# Designing a minibinder for a Bacteroidales transcriptional repressor

The target is a transcriptional repressor from Bacteroidales, or possibly one domain of it.

Target sequence: MSAATIEQQLQAHGINPTAARILVLQKLSELTYPVSMTELETELETMDKSTIFRTLNVLLEHHAIHSFEDGSGSTKYEICRCESTVCRVENRHIHFYCEGCRRTFCIDDVKIPVVALPEGYRIDTINYTVKGLCPECSKRQA

Starting binder sequence: MSRRERRRFEVDRYQVRRDARYIPAAAEVVRETGSPAVEADLRDLRRDFASMLRRFRRRFGRKDPAFAREFAR

Co-folded model of the target and the binder:
């Protein structure tokens, strides 16, 4: 996405634009897969780790991005792909961690099952993570 | 220079280098958006950098004159 489009997205999420916030969100929009903090540091070589981390916290707080644990041992970050300013549970996708190639795949063509919880519970978010072997690694019998 | 002063010198020099790399990237964002909000953000960044650089030169300019001059532009 262009910097101007990213600025509009920040404003839609109630975030005052800054150069740091545009650079981080723009980079996440350019990467078509979830990334760790270490990968972001590499991609954003002009920004130090603390500035990136503080920026991610603002983006998370306003739901412009999501974070999750995929079983790799690292927290992953991805841009929110919902068209609305509120990301609904039914619009999340499954994250598949391949233990063979250590990549995380987003599976969009299968809906996350939503289960009924006991009375009084309210769901804020669901993170559906699956571990196994991707099709490529499964063919190798890895 | 004491051990404590040397540590502060190295930390301050690192911070100057970091901001010197970041400000051109921020200026690119301003150019791409034309946004008054992002221009104001860049103006604040430049002001803070100038202040930090003045403090660094005042405190450590004799210790590393070449580095202190590097960002005079």

All structures and effects on binding described here are computed predictions, not laboratory measurements.

## 1. Position 29

What effect does phenylalanine in place of the binder's Val29 have on recognition of the target?

Result: Predicted recognition suffers badly. Val29, on the binder's first helix, rests against target Ile22 and Leu23, whereas the variant has no reliable bound arrangement. An aromatic ring is probably too bulky for this hydrophobic patch. The starting design remains the template, the design on which the next variant is built.

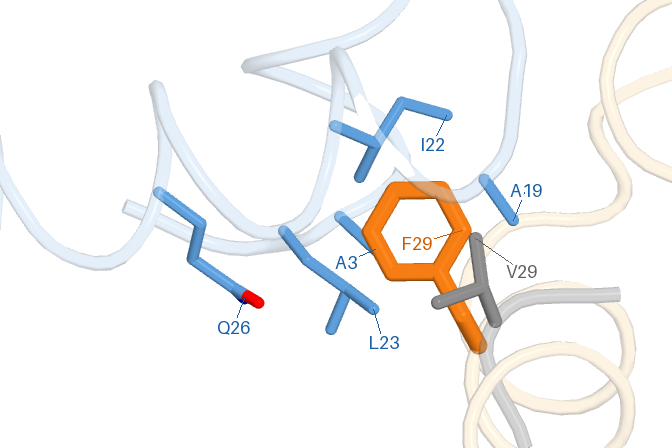
Phenylalanine (orange) in place of Val29 (gray), overlaid on the template's pose, with target residues including Ile22 and Leu23 in blue. These views use one predicted model apiece and draw its polar contacts as dashes; some don't hold up in repeat predictions, and the text doesn't count them.

## 2. Positions 32 and 33

Would tyrosine in place of Glu32 and valine in place of Thr33 be worth keeping?

Result: No, predicted binding declines sharply, and the template stays. Both original residues touch target Ala3, but the variant cannot be placed with confidence. Tyrosine adds bulk and valine removes a hydroxyl; either or both could be responsible.

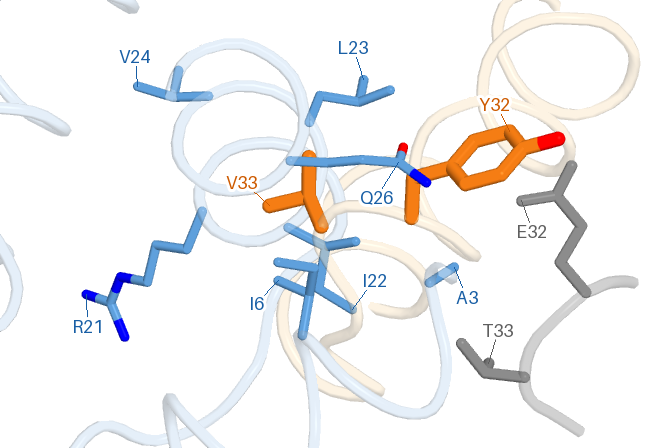
Tyrosine and valine in place of Glu32 and Thr33, overlaid on the template's pose near target Ala3, Ile22 and Gln26.

## 3. Position 37

Consider tryptophan in place of Ala37. Is it worth it?

Result: Not for binding, as little change is expected. Ala37, on the binder's second helix, only grazes target Pro17. Tryptophan lies against that proline more fully, but the added contact brings no evident benefit and the mutation is dropped.

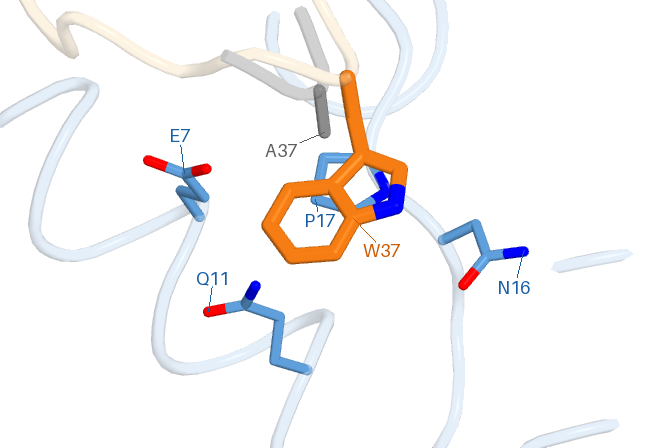
Tryptophan in place of Ala37, beside target Asn16 and Pro17.

## 4. Position 8

Does glutamine in place of Arg8 make the binder a better match for the target?

Result: Yes, predicted binding improves. Neither residue at this first-helix position makes lasting contact with the target, so the contacts do not explain the gain. Gln8 joins the template.

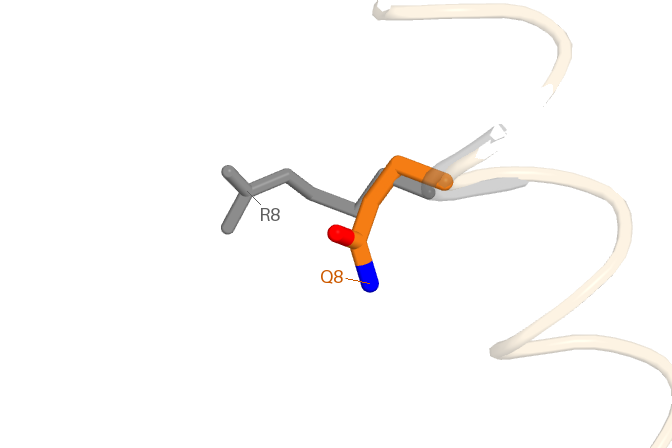
Glutamine in place of Arg8, with the earlier binder overlaid on the new pose and no target residue nearby.

## 5. Positions 21 and 37

Does the variant with glutamate in place of Arg21 and serine in place of Ala37 lose affinity?

Result: No, predicted affinity is roughly preserved. Arg21 skims target Glu45 and Thr46, and glutamate skims only Thr46. Serine turns a faint contact with target Pro17 into a hydrogen bond to its backbone.

Elsewhere, binder Gln15 gains a hydrogen bond to target Asp48, and binder Arg18 trades packing against target Thr46 for a bond to the backbone of target Glu45. However, binder Tyr22 loses target Leu23, and binder Asp19 approaches the like-charged target Asp48. These shifts may cancel out. Neither mutation is kept.

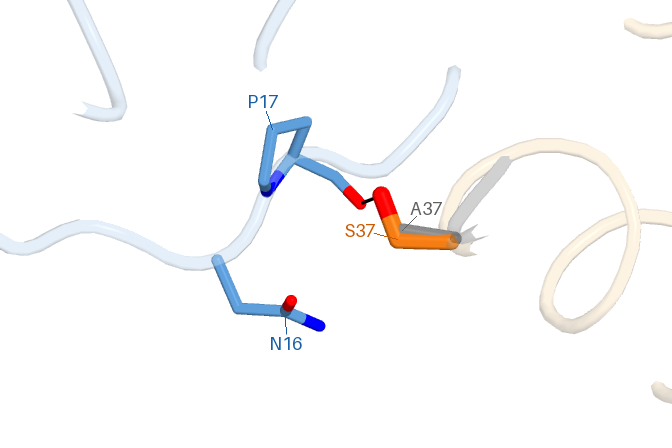
Serine in place of Ala37, beside target Asn16 and Pro17.

## 6. Positions 21 and 41

How do serine in place of Arg21 and methionine in place of Asp41 alter recognition?

Result: Modelled recognition worsens greatly, and no dependable complex emerges. Arg21 only brushes the target, while Asp41, on the second helix, sits against target Thr18 and hydrogen-bonds to the backbone of target Ala19. Methionine's side chain cannot replace that bond, making it the likelier cause, although this variant does not separate the two mutations. The template stays.

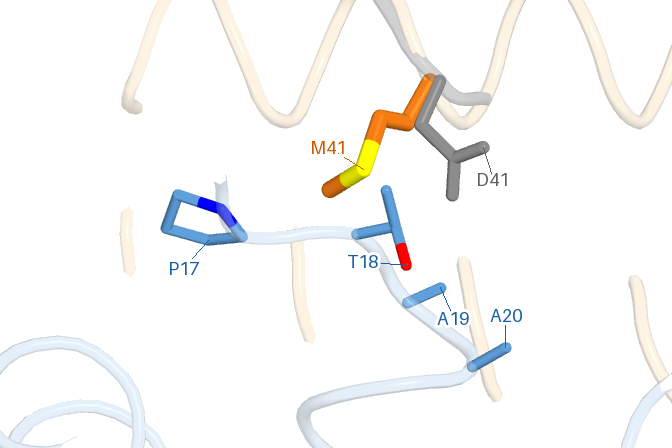
Methionine in place of Asp41, overlaid on the template's pose near target Thr18 and Ala19.

## 7. Position 32

What does glutamine in place of Glu32 do to recognition?

Result: Predicted recognition looks essentially the same. The two side chains are similar in size and both lean on target Ala3, suggesting that the negative charge matters little here. The template keeps Glu32.

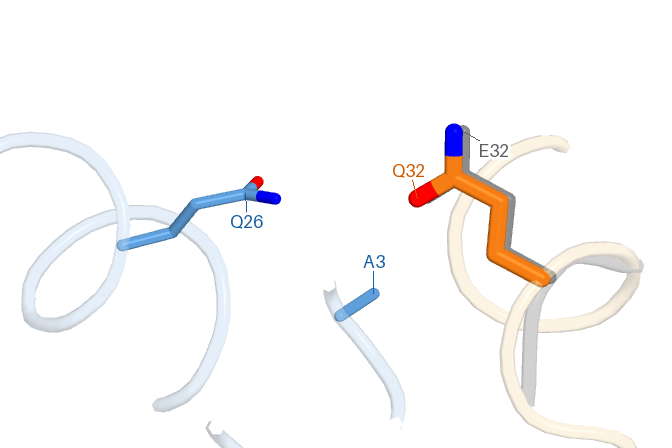
Glutamine in place of Glu32, with target Ala3 and Gln26.

## 8. Position 22

If phenylalanine were adopted in place of Tyr22, would it be worth keeping?

Result: Yes, predicted binding improves. Tyrosine, on the first helix, hydrogen-bonds to the backbone of target Ala20 and contacts target Leu23, Thr46 and Met47. Phenylalanine gives up the bond, retains those contacts and also settles against target Ala19 and Ala20. This largely nonpolar pocket seems to prefer a ring without a hydroxyl, which is costly to bury. Phe22 enters the template.

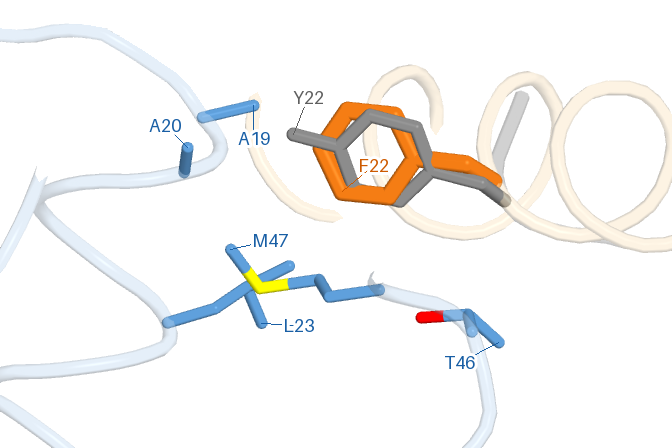
Phenylalanine in place of Tyr22, among target Ala19, Ala20, Leu23, Thr46 and Met47.

## 9. Positions 21 and 22

What about tryptophan in place of Arg21 and asparagine in place of Phe22? Are they worth it?

Result: Probably not; binding is predicted to fall steeply. In the current template, Arg21 hydrogen-bonds to the backbone of target Glu45 and touches target Thr46, while Phe22 fills its pocket. The variant finds no convincing placement. Small, polar asparagine plausibly leaves the pocket underfilled, though tryptophan may also contribute. Both are discarded.

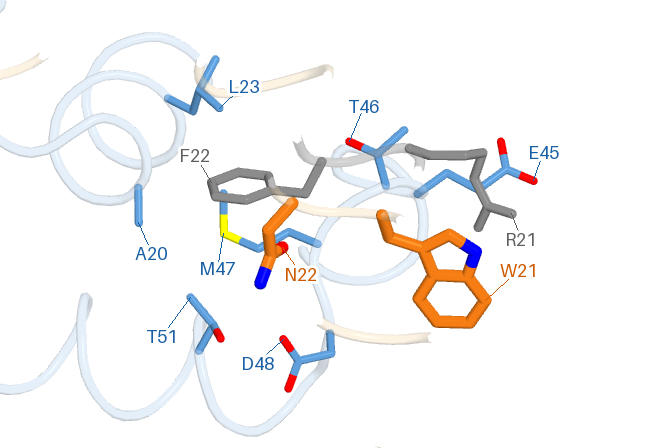
Tryptophan and asparagine in place of Arg21 and Phe22, near target Leu23, Glu45, Thr46 and Met47.

## 10. Positions 22 and 38

Do histidine in place of Phe22 and leucine in place of Val38 improve complementarity?

Result: No, modelled binding becomes far worse, and the binder's position is uncertain. Histidine brings polar atoms to the site Phe22 occupies. Leucine may crowd target Pro17 and Ala19, where the shorter Val38 fits. The two effects cannot be told apart, and the template stays.

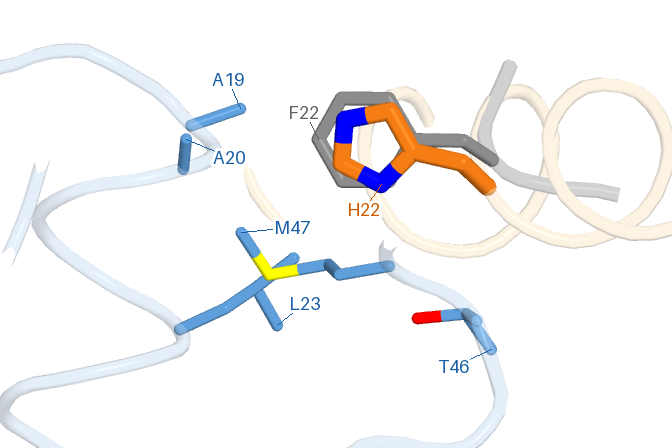
Histidine in place of Phe22, among target Ala19, Ala20, Leu23 and Met47.

## 11. Position 29

Does the variant with isoleucine in place of Val29 lose affinity?

Result: No, computed affinity is about the same. Isoleucine meets target Ile22 and Leu23 just as valine does. The patch apparently accepts a slightly larger branched side chain, though not the ring of variant 1. Val29 is retained.

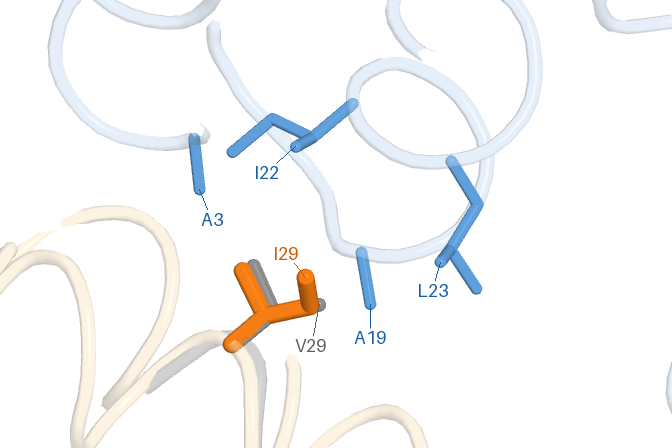
Isoleucine in place of Val29, beside target Ile22 and Leu23.

## 12. Position 37

How does leucine in place of Ala37 alter recognition?

Result: Predicted recognition is essentially unchanged. Alanine already rests on target Pro17 in this template, and leucine does likewise. Meanwhile, binder Arg18 loses its packing with target Thr46 and Met47, and binder Glu32 with target Ala3. Position 37 again seems tolerant, and alanine stays.

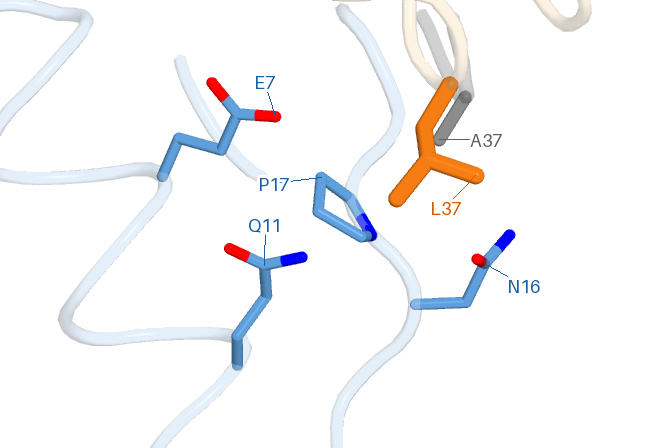
Leucine in place of Ala37, beside target Asn16 and Pro17.

## 13. Positions 32 and 35

What is the effect on recognition of leucine in place of Glu32 and alanine in place of Ser35?

Result: Predicted recognition suffers. Leucine preserves the contact with target Ala3. Ser35, in the loop between the binder's first two helices, hydrogen-bonds to target Glu7, which alanine can only touch. Binder Ala37 also slips off target Pro17. The missing hydroxyl is a plausible cause, but it is not tested alone. Neither mutation is kept.

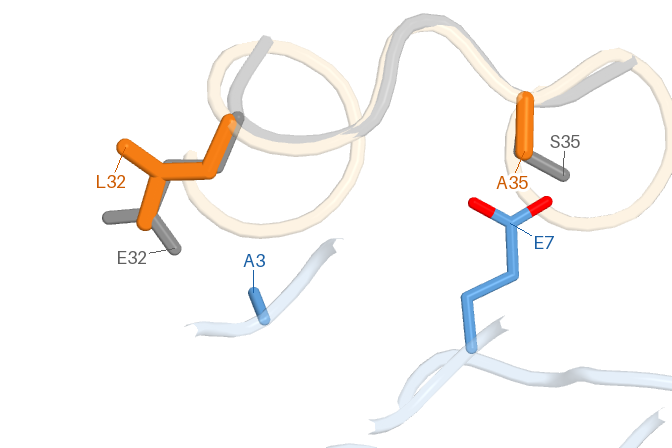
Leucine and alanine in place of Glu32 and Ser35, with target Ala3 and Glu7.

## 14. Position 41

Would glutamine in place of Asp41 be worth adopting?

Result: No, predicted binding drops severely, leaving no trustworthy bound structure. Aspartate touches target Thr18 and bonds to the backbone of target Ala19, where a helix begins. Helix starts expose backbone NH groups that suit a short, negatively charged side chain, which may explain why neither glutamine nor the earlier methionine substitutes. Asp41 remains.

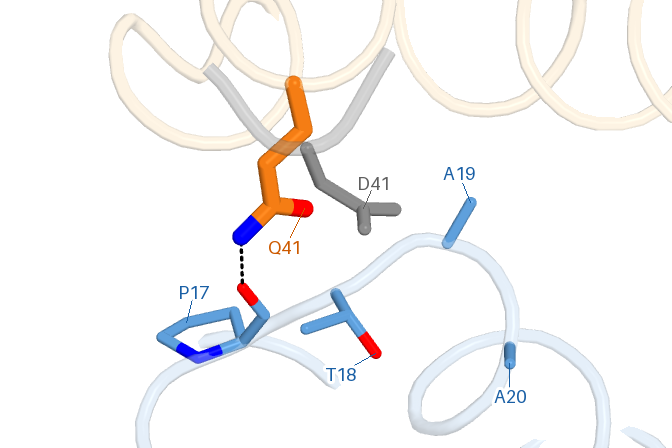
Glutamine in place of Asp41, near target Thr18, Ala19 and Ala20.

## 15. Positions 18 and 25

Consider leucine in place of Arg18 and glutamine in place of Ala25. Are they worth it?

Result: Probably, yes. A gain in binding is predicted. Both first-helix positions face a target loop. Leucine loses arginine's hydrogen bond to the backbone of target Met47 but still covers target Thr46, Met47 and Asp48. Glutamine keeps alanine's contact with target Thr46 and adds a hydrogen bond to it, while binder Arg21 gains a salt bridge to target Glu45. The new polar links may secure this loop, though neither mutation can take sole credit. Both join the template.

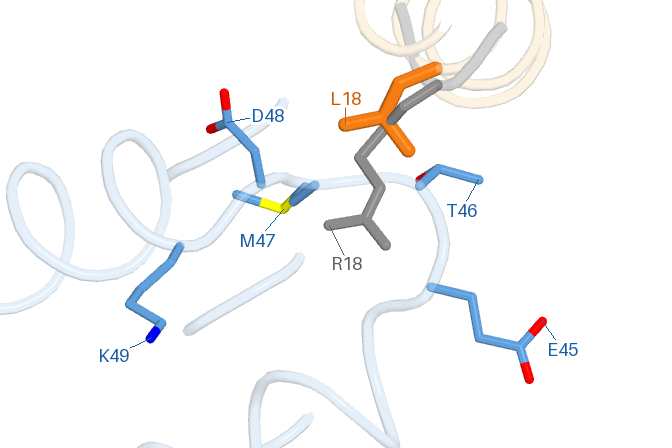
Leucine in place of Arg18, beside target Thr46, Met47 and Asp48.

## 16. Positions 33 and 35

Do histidine in place of Thr33 and asparagine in place of Ser35 improve complementarity?

Result: No, predicted binding worsens greatly. Thr33 nestles against target Ala3 and Glu7, and Ser35 hydrogen-bonds to that glutamate. The variant has no well-defined position on the target, perhaps because one or both larger side chains lack room. The template stays.

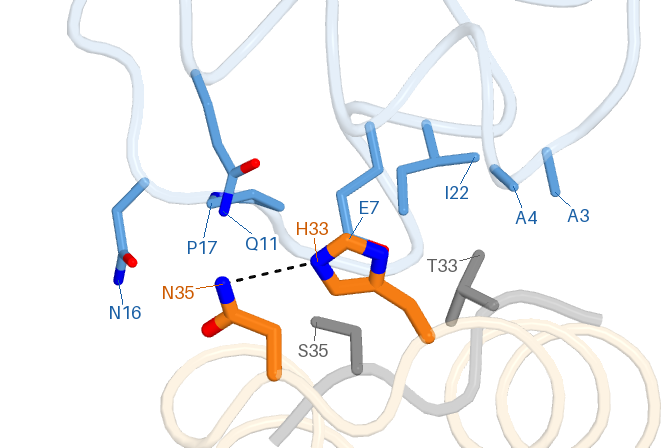
Histidine and asparagine in place of Thr33 and Ser35, near target Ala3, Ala4 and Glu7.

## The resulting design

The best design overall is variant 15, which carries Gln8, Leu18, Phe22 and Gln25 and is predicted to bind far better than the starting binder.

Final sequence: MSRRERRQFEVDRYQVRLDARFIPQAAEVVRETGSPAVEADLRDLRRDFASMLRRFRRRFGRKDPAFAREFAR

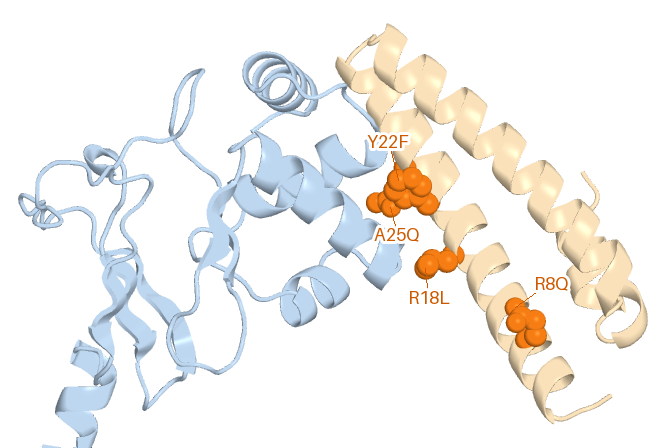
The whole final complex, with the target pale blue, the binder pale orange and the side chains that differ from the start as orange spheres.

## What this target wants from a binder

The predictions favor a closely fitted nonpolar centre. Binder Phe22 sits among target Ala19, Ala20, Leu23, Thr46 and Met47, valine or isoleucine at binder position 29 meets target Ile22 and Leu23, and binder Val38 covers target Pro17 and Ala19.

Around that centre they favor specific polar partners: binder Asp41 for the backbone of target Ala19, and probably the small, hydroxyl-bearing Thr33 and Ser35 beside target Glu7. Along the target loop from Glu45 to Asp48, they favor binder Leu18 and Gln25 together, with Arg21 supplying a salt bridge. Binder Gln8 is also preferred, for no visible reason, while position 37 and the charge at 32 appear to matter little.

The changes to avoid, by these predictions, are a bulky ring at 29 and a longer, neutral side chain at 41. Paired mutations also argue, less directly, against asparagine or histidine at 22, larger residues at 33, 35 or 38, and loss of the hydroxyl at 33 or 35.